Designing a minibinder against a PfkB carbohydrate kinase domain

The target is a carbohydrate kinase PfkB domain-containing protein from Actinomycetes, and the sequence used may be just one domain of it. Its binding site spans a helix and neighbouring strands and loops, where a hydrophobic patch is bordered by charged side chains.

Target sequence: MQGVPDNNEEAHPQRPRGLFAGLATLDIIHRVGAPPGPNEKITANAQFIAAGGPAVGAATAFAALGGEATLVTVLGTGQVAQMIKHDLASVNVRVVDIAPHLDGVAPVSSVIVTEETGDRAVVGGDAAGLIVPAPSSAELALLLHPVDVIVVDGHHPALARAVAEAASTAEIPSVLDAGHWKPVMADLIPLVTDIVASADFRIPGTASSEATARQLIRDGTPHVIATAGAEVVRWWSGNNSGTVSVPRVSVVDTLGAGDVFHGAYAFARARRMEIEHRIVFANRVASMRCATIGPRRWVSALTETQLN

Starting binder, a helical design of 66 residues: MITLSEIYNDMKSAMKTLDKEELKEKLKEMGEEYEYTTHGLIFEVLLEILENGDIEEMEKHLNKLK

Modelled complex:
């Protein structure tokens, strides 16, 4: 469009709306000089309590970027569920609980962050044994009416499947957080438009990230992205592929950096950025997370920076 | 717990007697009553559709619950 200026009134697109389906947990986070040895009692240098989980981290990043984020999850009754709801309200994430009557099911994770390196050790609570029916297809069709993008992390597999199916029917972009293989991913992969895979993610029968990505593309996945921490991000889209470098920052806290990448990627997807631009944007946001201590302080910094 | 069929029937009945502004208030109250549930979010989506359009457009979407 050389020589024809863009309309300035259209430079302010509508606020993207994202629906995030998956795990919500309460994270109890201790920052330490070094992790304790067996039978060792140590005192943390700092303590934080915040909602966590892949879907939570993604939704929080999306909201911090100025999007409208709705988290659909399983919380039930009890004090842990209330703490999760309270924390998510403080970061402007709307919460929808699909099983509000279940007693005491909200999980807790214990997290140790080593101050010098930003490395973490996690004893995770998850919902692996919990079976909760998904909302009906009729409900989801209505709930997705205003939604620009969905993200599923594969936790609560009936929910993940139903949301991915509804998004596919509505032709809404869908992002799969592919951290580790989960059996439900066999059902999700044919339904989603974008797969963001960690370095560890493998389709059964493949031996590398590249082999996994090539198989996903052959099987019809439109866009595949493979992250590897500070190493280049690789991507595949149709017959095209490439790499995007990760910004160098002083890393102080890596907790949830992958989840922040997923939320920022979904925001860029909702803004209809091209695939390389989505990855450049998501890398910038995740790098800001890594450069900031604690689970929530980076949220305020991101909001004030107004990344585009 | 209110069912999808009960939501549909209650809203269809309300549409026979309430004007647009009264329907907005009803949807707002129901969204608040069922906060943190899928039913509450349904009411909020219907409210937004009504605010941005008319009763006919809201009814089109409500009929998805039929």
């Amino acid at each position: 469009m050389q020589g024809v200026p863009d309309n300035n009134e259209e430079a302010h697109p509508q606020r993207p709306r994202g629906l995030f389906a998956g795990l919500a947990t309460l994270d109890i986070i201790h920052r330490v000089g070094a992790p304790p040895g067996p039978n060792e009692k140590i005192t943390a240098n700092a303590q934080f309590i915040a909602a966590g989980g892949p879907a939570v981290g993604a939704a929080t990043a999306f909201a911090a970027l100025g999007g409208e984020a709705t988290l659909v999850t399983v919380l039930g009754t009890g004090q842990v569920a209330q703490m999760i709801k309270h924390d998510l309200a403080s970061v402007n994430v709307r919460v929808v609980d699909i099983a509000p009557h279940l007693d005491g099911v909200a999980p807790v994770s214990s997290v140790i962050v080593t101050e010098e390196t930003g490395d973490r050790a996690v004893v995770g609570g998850d919902a692996a044994g919990l079976i909760v029916p998904a909302p009906s297809s009729a409900e989801l069709a209505l709930l997705l009416h205003p939604v620009d993008v969905i993200v599923v992390d594969g936790h609560h597999p009936a929910l993940a499947r139903a949301v991915a199916e509804a998004a596919s029917t509505a032709e809404i972009p869908s992002v799969l957080d592919a951290g580790h293989w989960k059996p439900v991913m066999a059902d999700l992969i044919p339904l989603v438009t974008d797969i963001v895979a960690s370095a560890d993610f493998r389709i059964p029968g493949t031996a590398s990230s590249e082999a996994t990505a090539r198989q996903l593309i052959r099987d019809g996945t439109p866009h595949v992205i493979a992250t590897a921490g500070a190493e280049v991000v690789r991507w595949w889209s149709g017959n095209n592929s490439g790499t995007v470098s990760v910004p160098r920052v002083s890393v102080v806290d890596t907790l949830g950096a992958g989840d922040v990448f997923h939320g920022a990627y979904a925001f860029a997807r909702a803004r209809r950025m091209e695939i390389e631009h989505r990855i450049v944007f998501a890398n910038r946001v995740a790098s800001m997370r890594c450069a900031t201590i604690g689970p929530r302080r980076w949220v305020s910094a991101l909001t004030e920076t107004q990344l585009n | 717990m209110i069912t999808l069929s009960e939501i549909y029937n209650d809203m269809k009945s309300a549409m026979k007697t309430l004007d647009k502004e009264e329907l907005k208030e009803k949807l707002k109250e129901m969204g608040e009553e069922y906060e943190y549930t899928t039913h509450g979010l349904i009411f909020e989506v219907l409210l937004e559709i009504l605010e941005n359009g008319d009763i006919e457009e809201m009814e089109k979407h409500l009929n998805k619950l039929k």

All structures and binding outcomes described here are computed rather than measured. At the start, the binder's third helix lies across target Val96, Leu142 and Leu143 and forms salt bridges with target Arg17 and Arg94. Each trial alters the parent sequence, meaning the best design so far.

What happens in trial 1, when the binder changes Val45 to Ala, Glu48 to Lys, His61 to Asn and Leu65 to Arg?

Result: The variant is expected to be a much weaker binder and is dropped. It cannot be placed reliably on the target, so only the old contacts offer clues. Binder Glu48 pairs with target Arg17, which lysine would probably repel. Binder Val45 and Leu65 both cover target Leu142, and binder His61 meets target His145. No single substitution can be blamed.

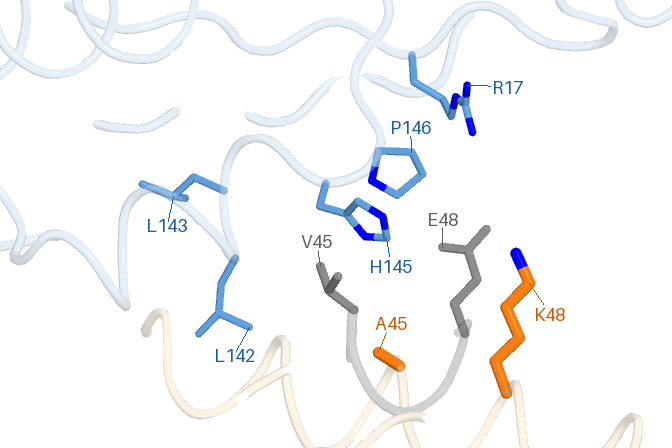
Val45 to Ala and Glu48 to Lys near target Arg17, Leu142 and His145, with old side chains gray, new ones orange and target residues blue. Throughout, dashed lines are the polar contacts of just the one model drawn; the description keeps to bonds found in a majority of the models.

What does trial 2 do by changing Tyr36 to Asn, in the loop before the binder's third helix?

Result: Predicted binding is about the same, and the parent sequence stays. Tyrosine rests against target Lys85 and Val95. Asparagine gives up that packing but hydrogen bonds to the Val95 backbone, and the backbone-to-backbone bond with target Asp97 survives. Binder His61 also gains a hydrogen bond to target His145. The new bonds may make up for the missing ring.

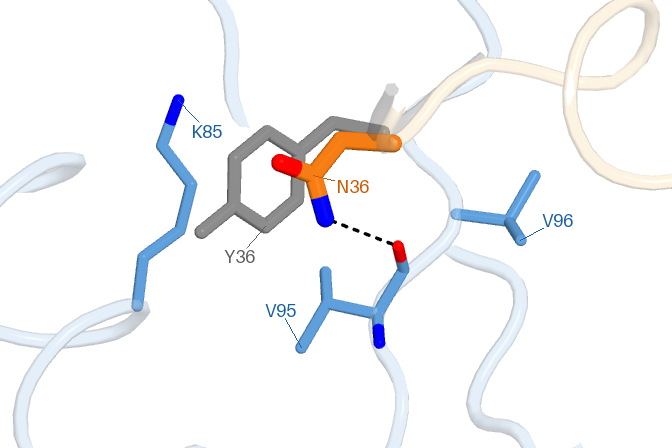
Tyr36 to Asn beside target Lys85, Val95 and Val96.

How does the binder respond in trial 3 to shortening Glu48 to Asp in its third helix?

Result: It is expected to bind about as well, and Glu48 stays. Both acids form a salt bridge with target Arg17, suggesting that the exact length matters little here.

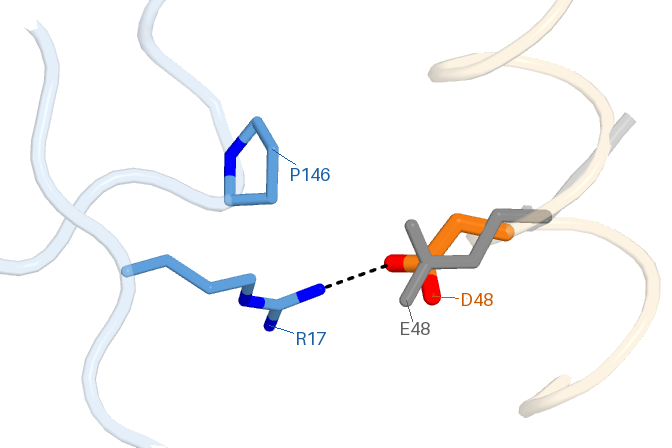
Glu48 to Asp beside target Arg17 and Pro146.

What follows in trial 4 from changing binder Thr38 to Val, at the start of the same helix?

Result: The variant is predicted to bind more tightly and becomes the parent sequence. Threonine touches target Val96, Pro135 and Leu143 and hydrogen bonds to target Glu139. Valine, with a methyl in place of the hydroxyl, sits against target Ile98, Pro135 and Glu139. Binder His39 now supplies a hydrogen bond to Glu139, and binder Leu65 reaches target Ala138. The gain may come from placing a nonpolar group in a largely nonpolar spot while a neighbour satisfies the acid.

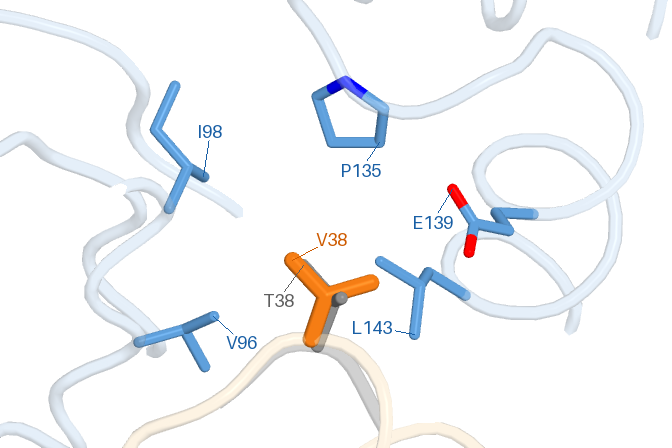
Thr38 to Val among target Val96, Ile98, Pro135, Glu139 and Leu143.

What if trial 5 changes the binder's loop residue Tyr36 to Val?

Result: This design is predicted to bind far more weakly, so Tyr36 remains. The backbone bond to target Asp97 persists, but the packing against target Lys85 and Val95 is gone. Unlike asparagine, valine has no side-chain hydrogen bond to offer in exchange, which may explain the difference.

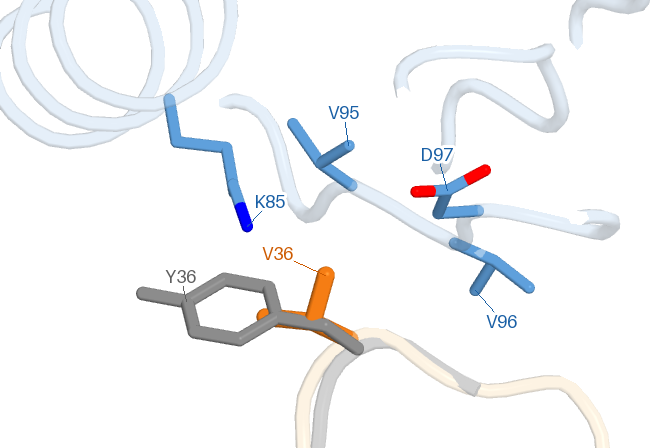
Tyr36 to Val beside target Lys85, Val95 and Asp97.

What comes of shortening Glu44 to Asp, in the binder's third helix, in trial 6?

Result: Expected binding is essentially unchanged, and Glu44 stays. Either acid lies against target Arg94 and forms a salt bridge with it, so the shorter one apparently reaches far enough.

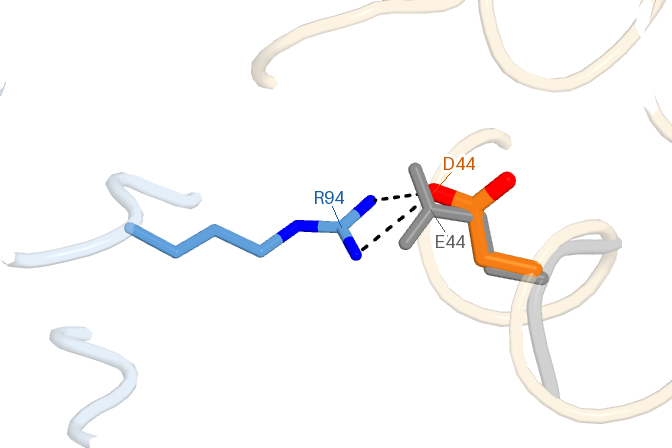
Glu44 to Asp beside target Arg94.

How does trial 7 fare with binder Leu41 to Arg, one turn earlier in that helix?

Result: The variant is expected to be a stronger binder, and Arg41 joins the parent sequence. Like leucine, arginine contacts target Arg94, Val96 and Leu143, and it adds a salt bridge to target Glu68. Its long hydrocarbon stem can pack while its tip reaches an acid, which may outweigh having the positive Arg94 nearby. Elsewhere, binder Thr37 gains contact with target Pro100, while binder Val45 and Leu46 lose touch with target Leu142.

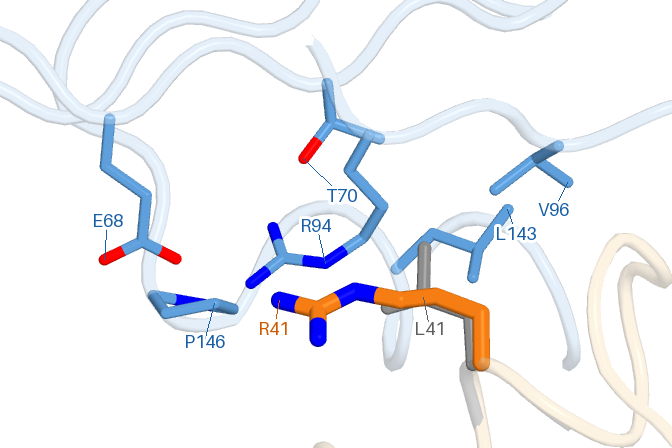
Leu41 to Arg among target Glu68, Arg94, Val96 and Leu143.

What is the effect in trial 8 of Leu65 to Gln, in the binder's fourth helix?

Result: The design is predicted to bind more weakly and is set aside. Leucine covers target Ala138 and Leu142, whereas glutamine meets only Leu142, and its polar amide probably suits this nonpolar surface less well. Binder Leu4 picks up contact with Ala138, but binder Met1 loses target His101.

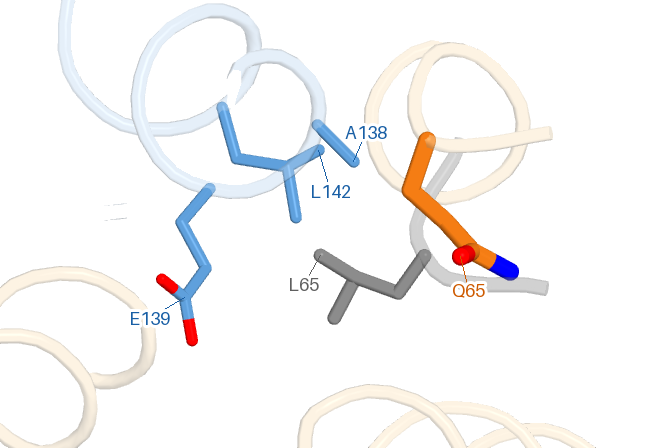
Leu65 to Gln near target Ala138, Glu139 and Leu142.

What happens when trial 9 combines Ile42 to Phe, Glu44 to Asp, Ile49 to Tyr and Lys64 to Tyr in the binder?

Result: This is expected to be a much weaker binder, and the parent sequence stands. Binder Ile42 contacts target Glu139, Leu142 and Leu143, but phenylalanine keeps only Leu142. Binder Tyr49 loses isoleucine's contact with target His145 and merely grazes other residues. Binder Tyr64 settles against target Ala141 and His145, and binder Asp44 keeps the salt bridge. The whole binder shifts, perhaps to accommodate the added rings. Glu44 to Asp was neutral alone, which casts suspicion on the aromatic substitutions without singling one out.

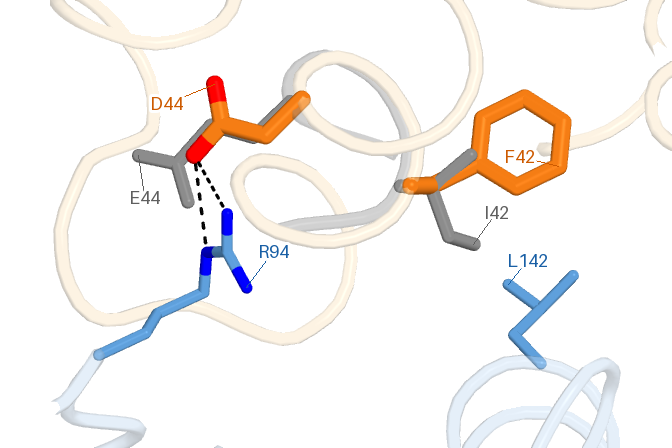
Ile42 to Phe and Glu44 to Asp near target Arg94 and Leu142, with the old binder overlaid on the new pose.

What if trial 10 returns binder Val38 to Thr?

Result: Predicted binding is about level, and Val38 stays. Valine here touches target Val96, Ile98, Pro135 and Glu139, while threonine touches only Glu139. The contacts do not explain why this costs so little. Valine's earlier advantage may depend on the surrounding sequence, which now includes Arg41.

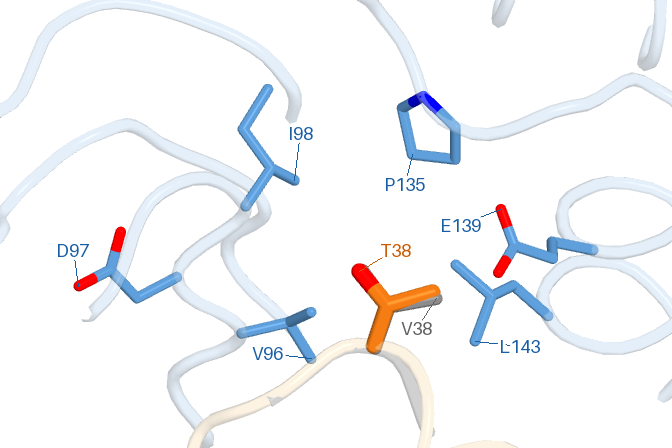
Val38 to Thr among target Val96, Ile98, Pro135 and Glu139.

And what if trial 11 changes binder Val38 to Asp?

Result: The variant is predicted to bind far more weakly and is discarded. No dependable bound arrangement emerges. Aspartate would bring a negative charge next to target Glu139 and the nonpolar residues that valine covers, probably a much harsher mismatch than uncharged threonine.

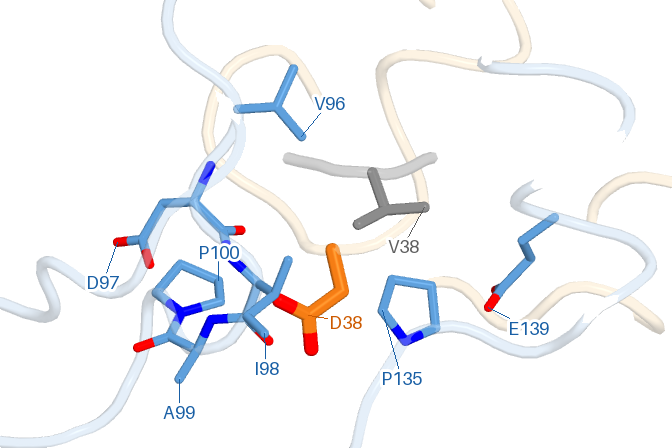
Val38 to Asp, overlaid on the earlier design's pose, near target Val96, Ile98, Pro135 and Glu139.

How does the binder fare in trial 12 with Leu4 to Ile, Glu56 to Pro, Met58 to Phe and Lys64 to Ile?

Result: It is predicted to bind more tightly, and all four substitutions enter the parent sequence. Binder residue 4, in the first helix, touches target Glu139 either way, and residues 56 and 58 make no lasting target contact before or after. In the fourth helix, Lys64 only brushes target Ala138, whereas isoleucine lies against both Ala138 and Leu142. That added hydrophobic cover is a plausible cause, though it is not tested alone.

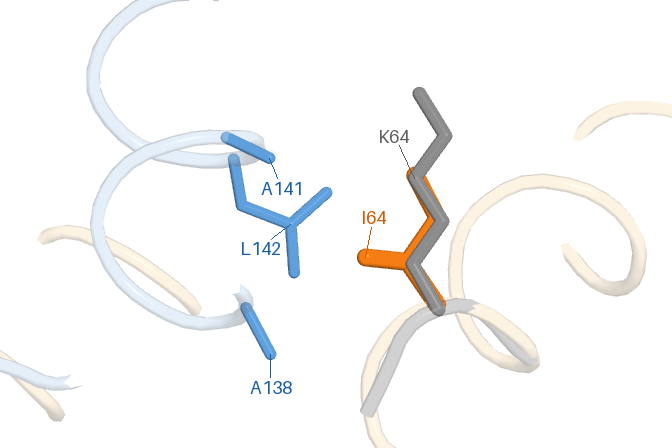
Lys64 to Ile beside target Ala138, Ala141 and Leu142.

What does trial 13 yield with His39 to Pro, Leu47 to Ala, Phe58 to Met and Asn63 to Asp in the binder?

Result: Expected binding hardly moves, and none is kept. Proline removes the hydrogen bond from binder His39 to target Glu139, and binder Val38 loses contact with target Val96. The other three positions have no persistent contact with the target in either form. The His39 bond therefore seems dispensable, at least in this combination.

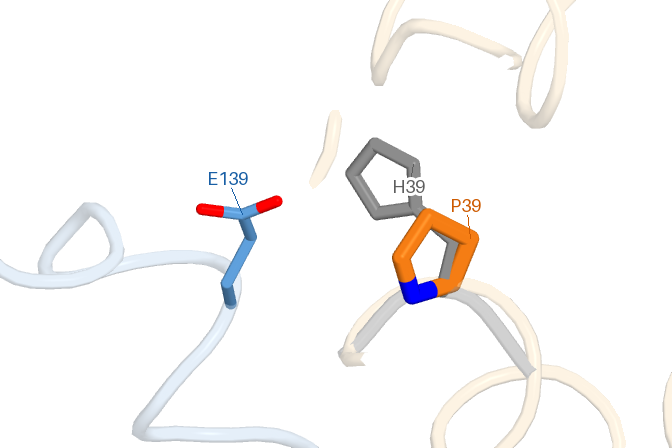
His39 to Pro beside target Glu139.

What about trial 14, which changes only His61 to Asn in the binder's fourth helix?

Result: The variant is predicted to bind about equally well, and His61 stays. Histidine leans on target His145, while asparagine just skims it and target Leu142. This contact appears to contribute little, hinting that the loss in trial 1 owed more to the other substitutions.

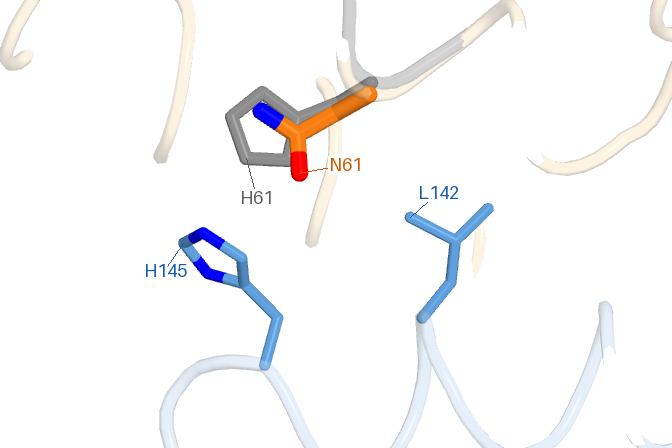
His61 to Asn near target Leu142 and His145.

What follows in trial 15 from Tyr36 to Trp, Val38 to Ile, Glu44 to Tyr and Val45 to Phe in the binder?

Result: The design is expected to be a far weaker binder and is not carried forward. Trp36 keeps tyrosine's contacts, Ile38 trades target Ile98 for Leu143, and Phe45 adds target Leu142. Tyr44, however, loses the salt bridge to target Arg94. Binder Arg41, Ile49 and Ile64 also lose their packing against target Arg94, His145 and Ala138, respectively. Both the missing charge pair and the extra bulk could contribute.

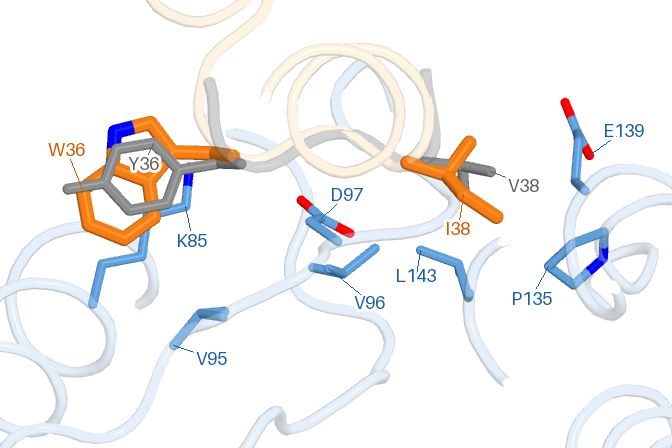
Val38 to Ile and Tyr36 to Trp near target Lys85, Val95, Pro135 and Glu139.

What happens in trial 16 when the binder's third helix changes Ile42 to Arg?

Result: It is predicted to bind much more weakly, so Ile42 remains. Isoleucine fits against target Glu139 and Leu142, while the variant has no trustworthy placement. Despite the nearby acid, this position probably lacks room for a long, charged side chain. A need for a compact fit would also agree with trial 9.

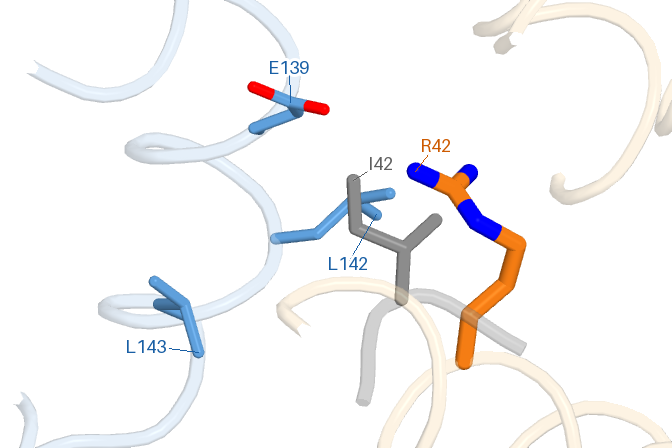
Ile42 to Arg near target Glu139, Leu142 and Leu143.

What does trial 17 do by reversing a charge in the binder's fourth helix, Glu59 to Arg?

Result: Predicted binding is much the same, and the parent sequence is retained. Neither side chain makes sustained contact with the target, which probably explains the indifference.

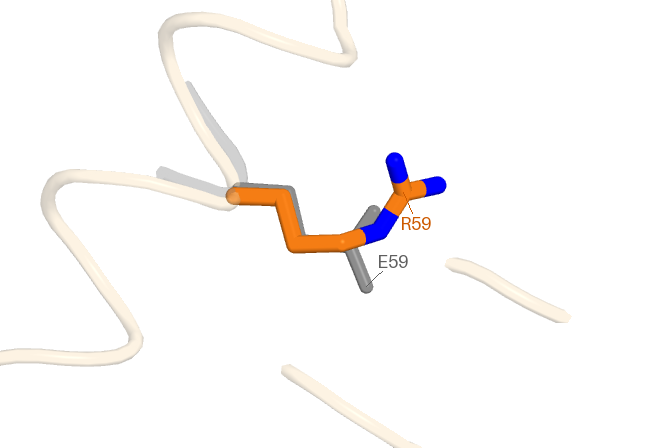
Glu59 to Arg, with no target residue close enough to be drawn.

The best design overall comes from trial 12 and is expected to be a much stronger binder than the starting design. It carries Leu4 to Ile, Thr38 to Val, Leu41 to Arg, Glu56 to Pro, Met58 to Phe and Lys64 to Ile.

Final sequence: MITISEIYNDMKSAMKTLDKEELKEKLKEMGEEYEYTVHGRIFEVLLEILENGDIPEFEKHLNILK

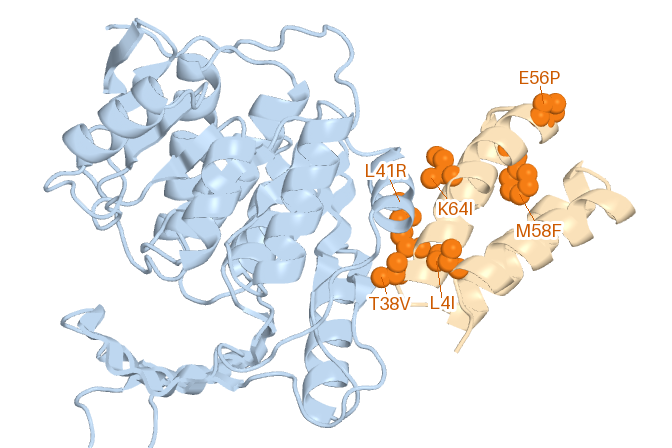
The whole final complex, with the target pale blue, the binder pale orange and side chains that differ from the start as orange spheres.

For this target, the predictions favor a binder whose third helix presents compact nonpolar side chains: Val38 against target Val96, Ile98 and Pro135, Ile42 against target Leu142, and Val45 and Ile49 beside target His145. Threonine can also serve at position 38, depending on context. From the fourth helix, hydrophobic Ile64 and Leu65 extend the cover over target Ala138 and Leu142.

Around that core, they favor arginine at binder position 41, although its salt bridge to target Glu68 is not seen in the final model. Glutamate or aspartate suits binder positions 44 and 48, facing target Arg94 and Arg17. Binder position 36 bonds through its backbone to target Asp97 and appears also to need a side chain that packs, like tyrosine, or hydrogen bonds, like asparagine.

The predictions argue against valine at binder position 36, aspartate at 38, arginine at 42 and glutamine at 65. They also disfavor the combinations that load the interface with several aromatic rings or remove an acid facing a target arginine, though the share of each substitution in those losses is unresolved.